# Fitting a nanobody to a TfoX N-terminal domain

A binder at this site had to cover aromatic and sulfur-containing side chains while accommodating the lysines and arginines around them. Burying oily surface generally helps binding, but burying a charge without a partner is costly.

The target was a TfoX N-terminal domain-containing protein: MRDIMKYYSDDEMKHLRTTFEETVLHWPQVSTKMMFGCPCYQVNGRLFAFLVTNGLVITQLDKADREALSNQHQTTFFQAGKKIVRGWVRLSTNNKKDLDRLMPYVRKGYESALRKE

The starting nanobody was: QVQLVESGGGLVQAGGSLTLSCVASGRSLSDFIMGWFRQAPGKEREFVAAINVSGDSTNYADSVKGRFTISRDDAKNTVYLQMNSLKPEETAVYYCAAIDADIPVFDEEYVDYWGQGTQVTVSS

A model of the two together, with the target as the first chain:
Amino acid sequence: MRDIMKYYSDDEMKHLRTTFEETVLHWPQVSTKMMFGCPCYQVNGRLFAFLVTNGLVITQLDKADREALSNQHQTTFFQAGKKIVRGWVRLSTNNKKDLDRLMPYVRKGYESALRKE
Amino acid sequence: QVQLVESGGGLVQAGGSLTLSCVASGRSLSDFIMGWFRQAPGKEREFVAAINVSGDSTNYADSVKGRFTISRDDAKNTVYLQMNSLKPEETAVYYCAAIDADIPVFDEEYVDYWGQGTQVTVSS
């Protein structure tokens, strides 16, 4: 049986979450909420990113940006059990330096989600 | 392949209670994140409540917290929405929704299966 803490532990991620939010929450029209124990980030109510233990998921990157990201960073498809969620990219990070290198792609996901509004 | 059928809607006076049911067929509910959306006339469909695959985590719209309770009974392949202290502004068609993935979010964009909806009317 799956646990609500399966995807995200704030004890492990608090420092990265703080760093992430210091950037992201200043972007226009961004809000955050907890969904099933994960911090989720939305622009005008549309999800563009969420945090998991030792990683982040970007949900709105277009194909070109997903390909560019995978050429420069170790990425995986987001897999929920046996299913792959197409268009979501999971990126491992456990320190601020790695997170900072990923933030331009988070910004691209944010901009893509904003344009759909 | 998966069909969701809501029931339990109807007319209720303000301050009253109503229980909605959603019965799944075709597959076991145990694979789905389940939830409810509602749509009042002339408004966008809005999130109401969700329950994760294991049933141990729930989320609610702020407007219904403390008054609505989502639950699931996987043995009966059914999800429930208990609605207490109903207000006239909660008059809407209520839709059962399922996401066929164990993801940590419940968002309309990712819903795989929708019910046809059940009308709830709350009179003042």
């Amino acid at each position: 049986m799956r646990d609500i803490m399966k995807y995200y532990s704030d004890d492990e991620m608090k420092h990265l979450r703080t760093t992430f939010e210091e950037t992201v929450l200043h972007w226009p029209q961004v809000s955050t909420k907890m969904m099933f124990g994960c911090p989720c980030y939305q622009v005008n109510g549309r999800l563009f990113a969420f945090l998991v233990t030792n990683g982040l998921v970007i949900t709105q990157l277009d194909k070109a940006d997903r390909e560019a990201l995978s050429n420069q960073h170790q990425t995986t498809f987001f897999q929920a059990g046996k299913k792959i969620v197409r268009g979501w990219v999971r990126l491992s990070t456990n320190n601020k330096k790695d997170l900072d290198r990923l933030m331009p792609y988070v910004r691209k996901g944010y901009e893509s989600a904003l344009r759909k509004e | 392949q998966v069909q969701l059928v809501e029931s339990g809607g109807g007319l209720v006076q303000a301050g009253g209670s109503l229980t909605l049911s959603c019965v799944a067929s075709g597959r076991s509910l145990s694979d789905f994140i389940m939830g409810w959306f509602r749509q009042a006339p002339g408004k966008e469909r809005e999130f109401v409540a969700a329950i994760n695959v294991s049933g141990d985590s729930t989320n609610y719209a702020d407007s219904v917290k403390g008054r609505f309770t989502i639950s699931r009974d996987d043995a009966k392949n059914t999800v429930y929405l208990q609605m207490n202290s109903l207000k006239p502004e909660e008059t809407a068609v209520y839709y059962c929704a399922a996401i066929d993935a164990d993801i940590p979010v419940f968002d309309e964009e990712y819903v795989d299966y929708w019910g046809q909806g059940t009308q709830v009317t709350v009179s003042s």

Residues are numbered sequentially along each chain, not by an antibody scheme. All structures and outcomes here came from computer prediction, not laboratory measurement. Each mutant was built on the best design so far, the incumbent, and compared with it.

## 1. P104L

Binder P104, in CDR3, lay against target Y7, C38 and F50. Leucine there was predicted to diminish binding. No reliable bound structure emerged. Proline's compact ring may have both fitted this surface and held the loop in shape.

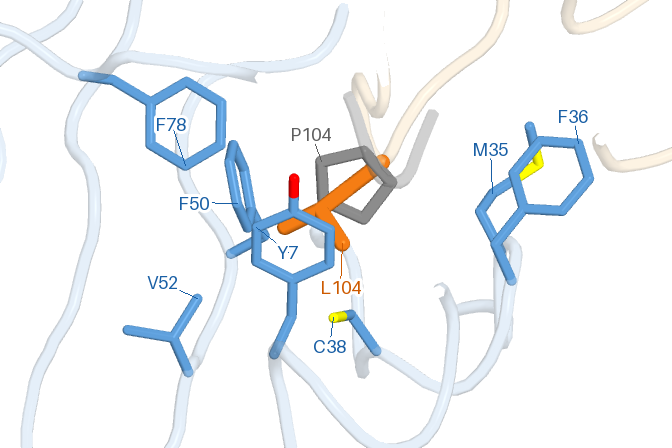
P104L near target Y7, C38 and F50, with the old side chain gray, the new one orange and target residues blue. Throughout, dashed lines are the polar contacts of just the one model drawn; the description keeps to bonds found in a majority of the models.

## 2. F106L

This edit replaced a CDR3 ring that rested on target F36. Predicted affinity fell. Leucine only grazed target M35, although binder V105 gained contact with target C40. The lost aromatic pairing probably mattered more.

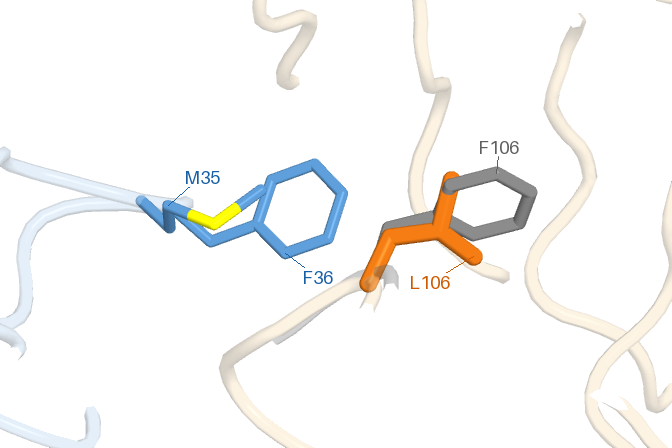
F106L beside target M35 and F36.

## 3. I103D/V105Y

In CDR3, I103 touched target F78 and W88, while V105 touched target M35, L47 and W88. The mutant was a far poorer predicted binder, and its placement was uncertain. Either a charge among aromatic rings or an oversized tyrosine could have been responsible.

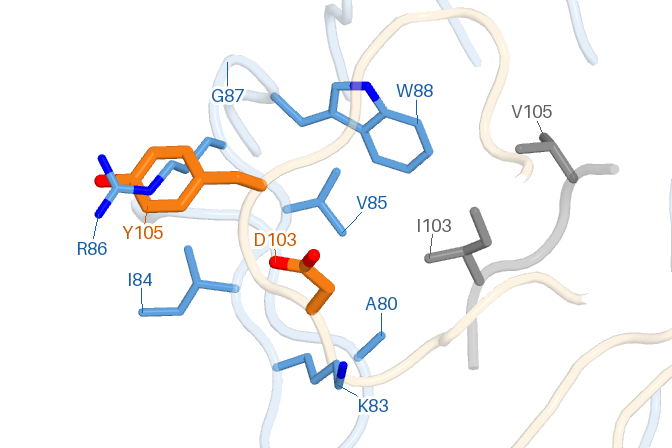
I103D/V105Y laid onto the incumbent's pose, near target A80, V85 and W88.

## 4. P104L/Y110S

The proline edit returned with a change to CDR3's Y110, which contacted and hydrogen-bonded to target W88. The pair was predicted to be severely damaging. No dependable pose was found. The drop exceeded that for P104L alone, suggesting that serine left too little side chain against the tryptophan.

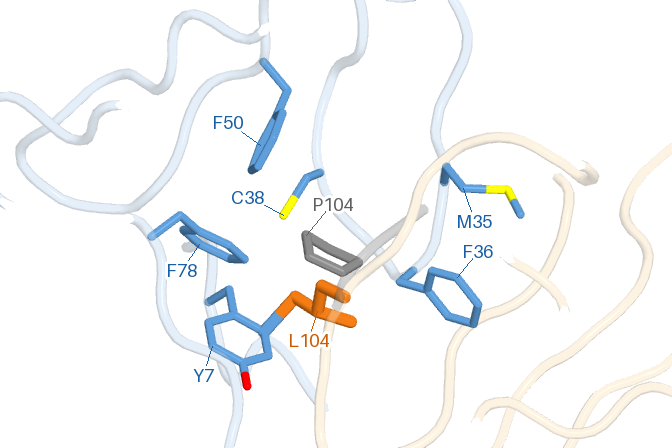
P104L near target Y7, C38 and F50.

## 5. I33F/D107N

Binder I33, in CDR1, leaned on target F36; D107, in CDR3, skimmed target Q42, G45 and L47. Predicted affinity fell sharply. Without a trustworthy pose, crowding by the new ring could not be distinguished from loss of the negative charge.

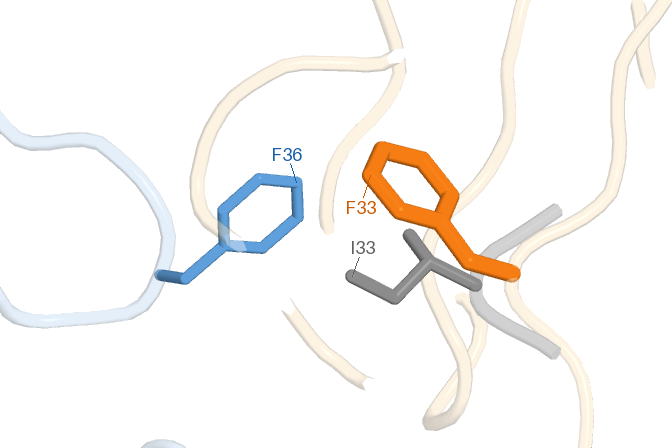
I33F beside target F36.

## 6. N52V/P104F

Binder N52, in CDR2, touched target F36, and P104 sat against target Y7, C38 and F50. These edits were predicted to impair binding greatly. The complex could not be modelled reliably. Phenylalanine, like leucine, may have been too large for the proline's place, though N52V could have contributed.

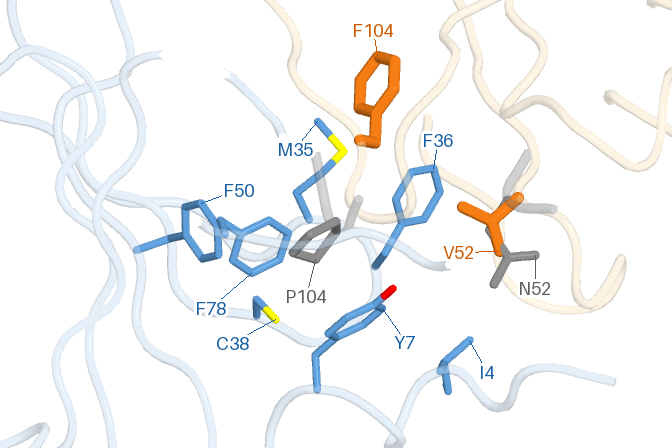
N52V/P104F laid onto the incumbent's pose, near target Y7, F36, C38 and F50.

## 7. V53L/I103L

Binder V53, in CDR2, had no consistent target contact, whereas I103 met target F78 and W88. The mutant was a better predicted binder and became the incumbent.

L103 kept those partners and added target V85, while L53 brushed target R2. Binder A101, D107 and Y110 gained packing against target K83, W88 and V85, respectively. Hydrogen bonds from binder N59 to the target F36 backbone and from binder Y110 to target W88 disappeared. Closer nonpolar packing plausibly compensated, but neither edit was tested alone.

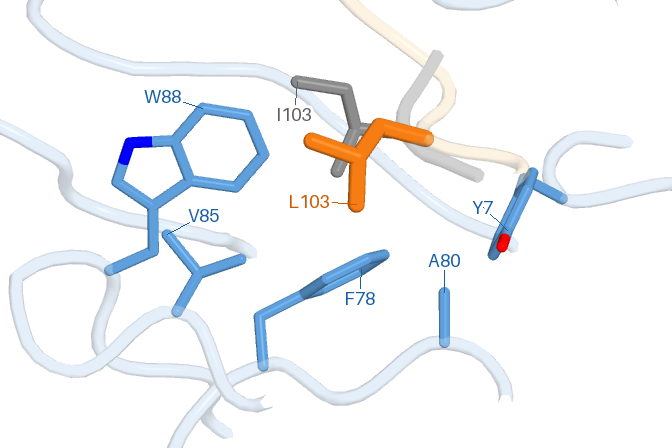
I103L among target F78, V85 and W88.

## 8. Y110F

Binder Y110 now lay on target V85 and W88 and hydrogen-bonded to the target G87 backbone. Removing its hydroxyl was predicted to diminish binding. F110 kept the packing and made a backbone hydrogen bond to target K83, but the G87 bond vanished, as did binder D107's contact with target W88. A bulky ring may have needed its polar anchor here.

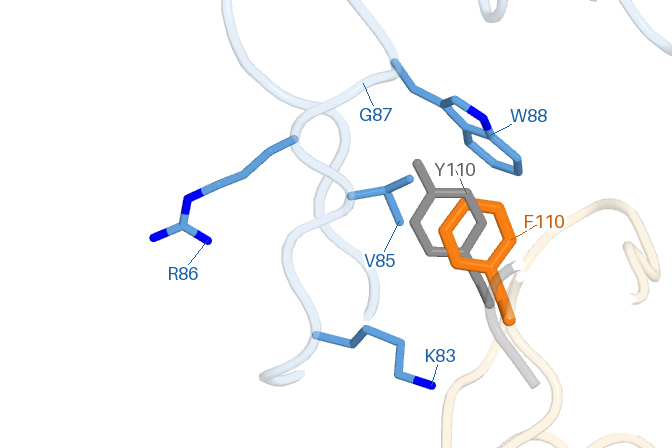
Y110F near target K83, V85, G87 and W88.

## 9. D107F

In the incumbent, D107 rested against target W88. Phenylalanine was predicted to be damaging. It reached target K33, M35, C40, Q42 and L47, while binder Y110 lost contact with target V85 and regained its hydrogen bond to W88. Broader contact apparently did not make up for losing the small acidic side chain.

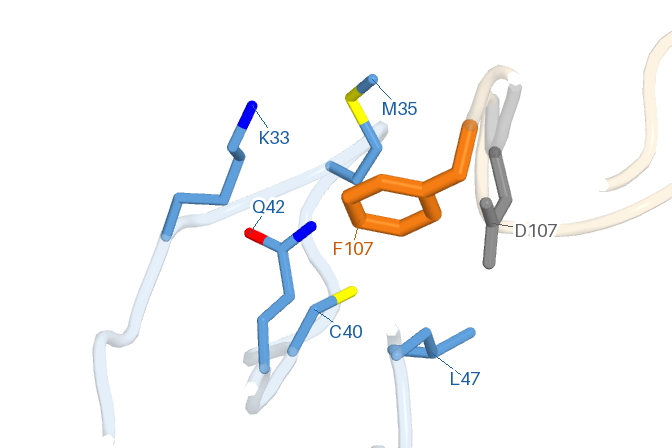
D107F, with the old binder laid onto the new pose, near target K33, M35, C40, Q42 and L47.

## 10. S30V

Binder S30, in CDR1, only skirted target R2. Valine was predicted to be tolerated, with essentially no change, and the incumbent stayed. V30 made no lasting contact, as expected at the interface's edge.

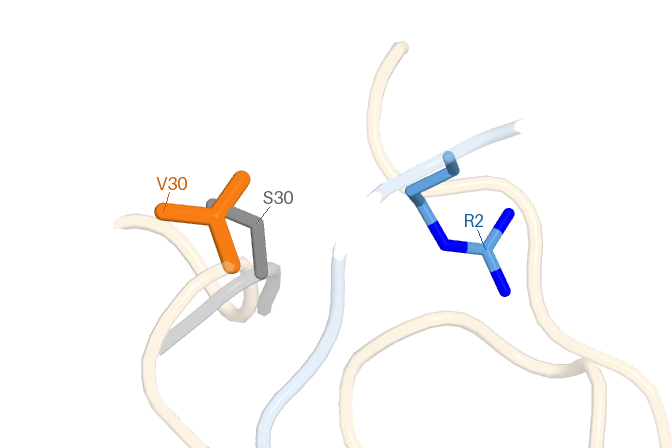
S30V near target R2.

## 11. D107K

This edit reversed the charge of the binder aspartate lying against target W88. Predicted affinity dropped steeply. K107 touched target L47 instead. A positive charge probably suited this lysine-rich surface poorly, consistent with the setbacks whenever this acid was replaced.

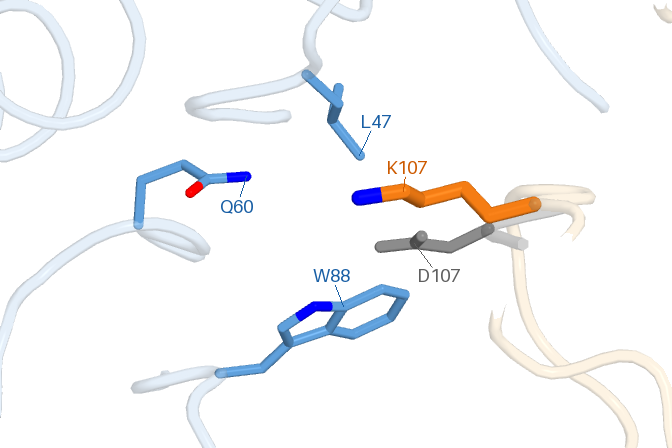
D107K near target L47, Q60 and W88.

## 12. I51V/D102I

Binder I51, in CDR2, grazed target F36, and the backbone of D102, in CDR3, hydrogen-bonded to target Y7. The mutant was a much poorer predicted binder. Both contacts survived, and binder Y110 gained a hydrogen bond to the target R86 backbone, so contacts did not explain the result. Losing an acid near target K6, its partner in the starting design, was one possibility.

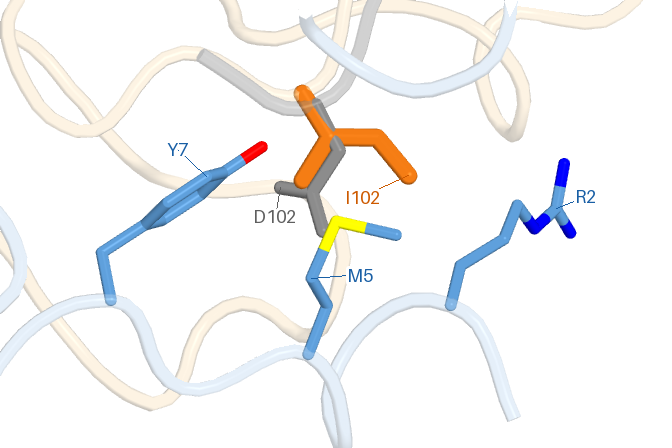
D102I near target R2, M5 and Y7.

## 13. F106L/D112L

Binder F106 now touched target M35 and F36 only lightly, while D112, also in CDR3, formed a salt bridge with target K83. Together the leucines were predicted to impair binding severely. No credible pose remained. F106L alone had cost less in the starting design, hinting that the salt bridge mattered too.

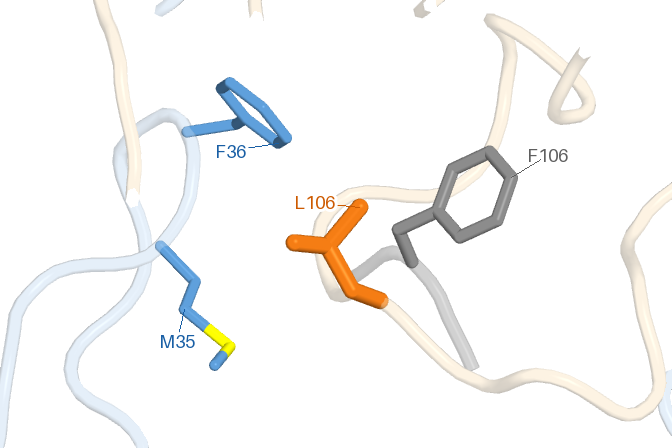
F106L beside target M35 and F36.

## 14. I51L/Y110V

Binder I51 made glancing contact with target F36; Y110 covered target V85 and W88 and bonded to the G87 backbone. The pair was predicted to boost binding, making this mutant the incumbent.

L51 remained marginal. V110 retained the packing and added target K83, through both side-chain contact and a backbone hydrogen bond. Binder L103 also reached target K83, and D107 reached target L47, while binder S57 and V105 lost target F36 and M35, respectively. A compact nonpolar residue may have let the loop settle without the G87 bond, although I51L's share was unknown.

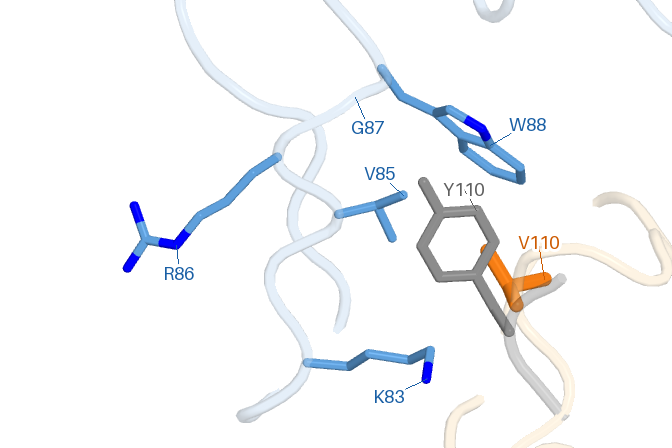
Y110V near target K83, V85 and W88.

## 15. I33E

This edit put an acid in place of the CDR1 isoleucine touching target F36. It was predicted to be advantageous and was carried forward. E33 still lay against target F36, and binder F106 regained firm contact with that ring. No salt bridge from E33 appeared, so any benefit from its charge was probably longer-range attraction to the basic site.

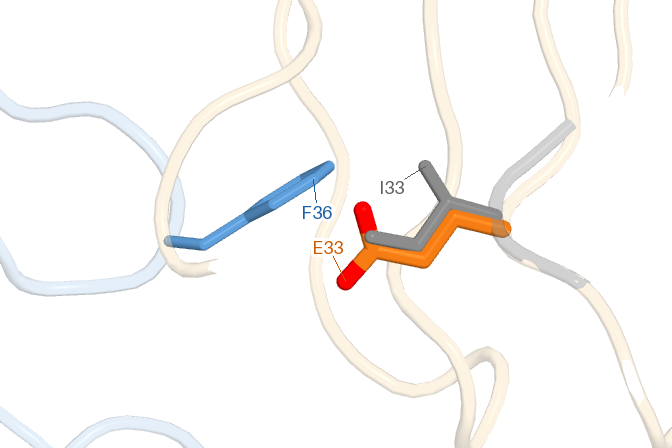
I33E beside target F36.

## 16. S54D/E109D

Binder S54, in CDR2, lacked a stable contact, and E109, in CDR3, paired with target K116. Predicted affinity held about level, so the incumbent remained. D109 preserved the salt bridge, and D54 formed one with target R2. Exposed ion pairs often add little, because water competes for both charges.

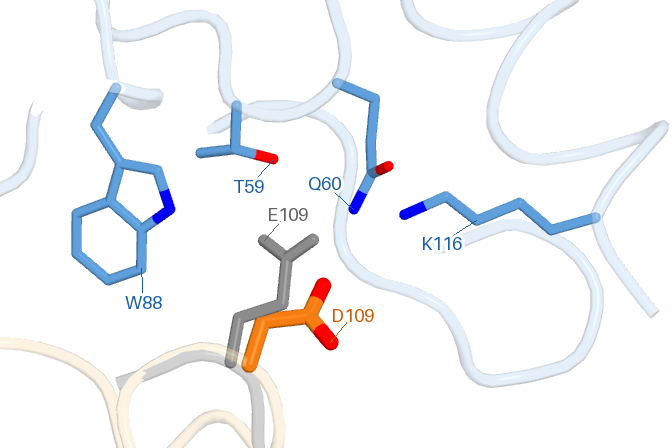
E109D near target Q60, W88 and K116.

## 17. N52H/N59Q

In CDR2, N52 touched target F36, while N59 contacted target M35 and hydrogen-bonded to target K33 and the M34 backbone. The mutant was a poorer predicted binder. H52 added target I4 and Q59 added target F36, but the K33 bond was lost, along with binder F106's packing on target F36. The larger side chains may have disturbed the fit around that ring.

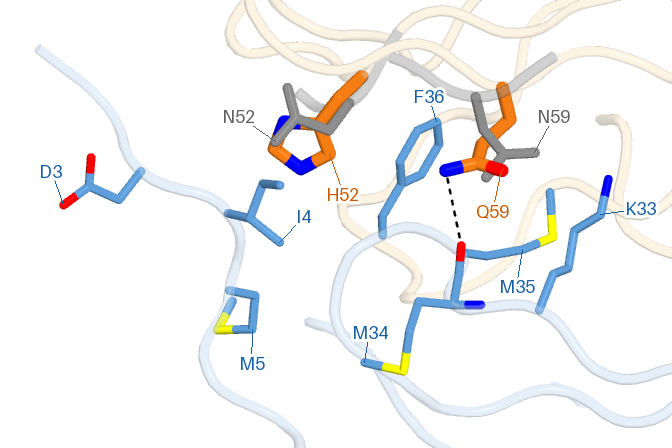
N52H/N59Q near target I4, K33, M34, M35 and F36.

## What the predictions favored

The best design was mutant 15, carrying I33E/I51L/V53L/I103L/Y110V. It was a far better predicted binder than the start, with a confidently modelled interface.

Its sequence was: QVQLVESGGGLVQAGGSLTLSCVASGRSLSDFEMGWFRQAPGKEREFVAALNLSGDSTNYADSVKGRFTISRDDAKNTVYLQMNSLKPEETAVYYCAAIDADLPVFDEEVVDYWGQGTQVTVSS

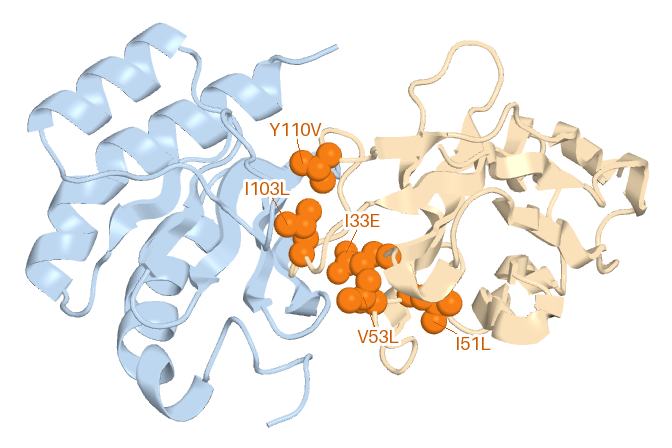
The final complex, with the target pale blue, the binder pale orange and side chains changed from the start as orange spheres.

CDR3 carried most of the interface. The predictions favored proline at binder position 104, against target Y7, C38, F50 and F78, flanked by modest aliphatic residues: L103 on target F78 and K83, and V105 on target C40, L47, F50 and W88. Binder V110 covered target V85 and W88, though its support, like L103's, came from a paired edit.

Around target F36, the preferred binder residues were aromatic F106, acidic E33 and small polar N52, with N59 bonding to target K33 and M34 nearby. Binder acids D102, E109 and D112 met target K6, K116 and K83, respectively, and aspartate was preferred at 107 even without a salt bridge.

The predictions argued against enlarging binder positions 104 or 105, removing the ring at 106, and replacing the acids at 102, 107 or 112 with nonpolar or basic residues, although only 104, 106 and 107 were tested singly. They favored a close-fitting nonpolar core bordered by negative charge over simply adding contacts.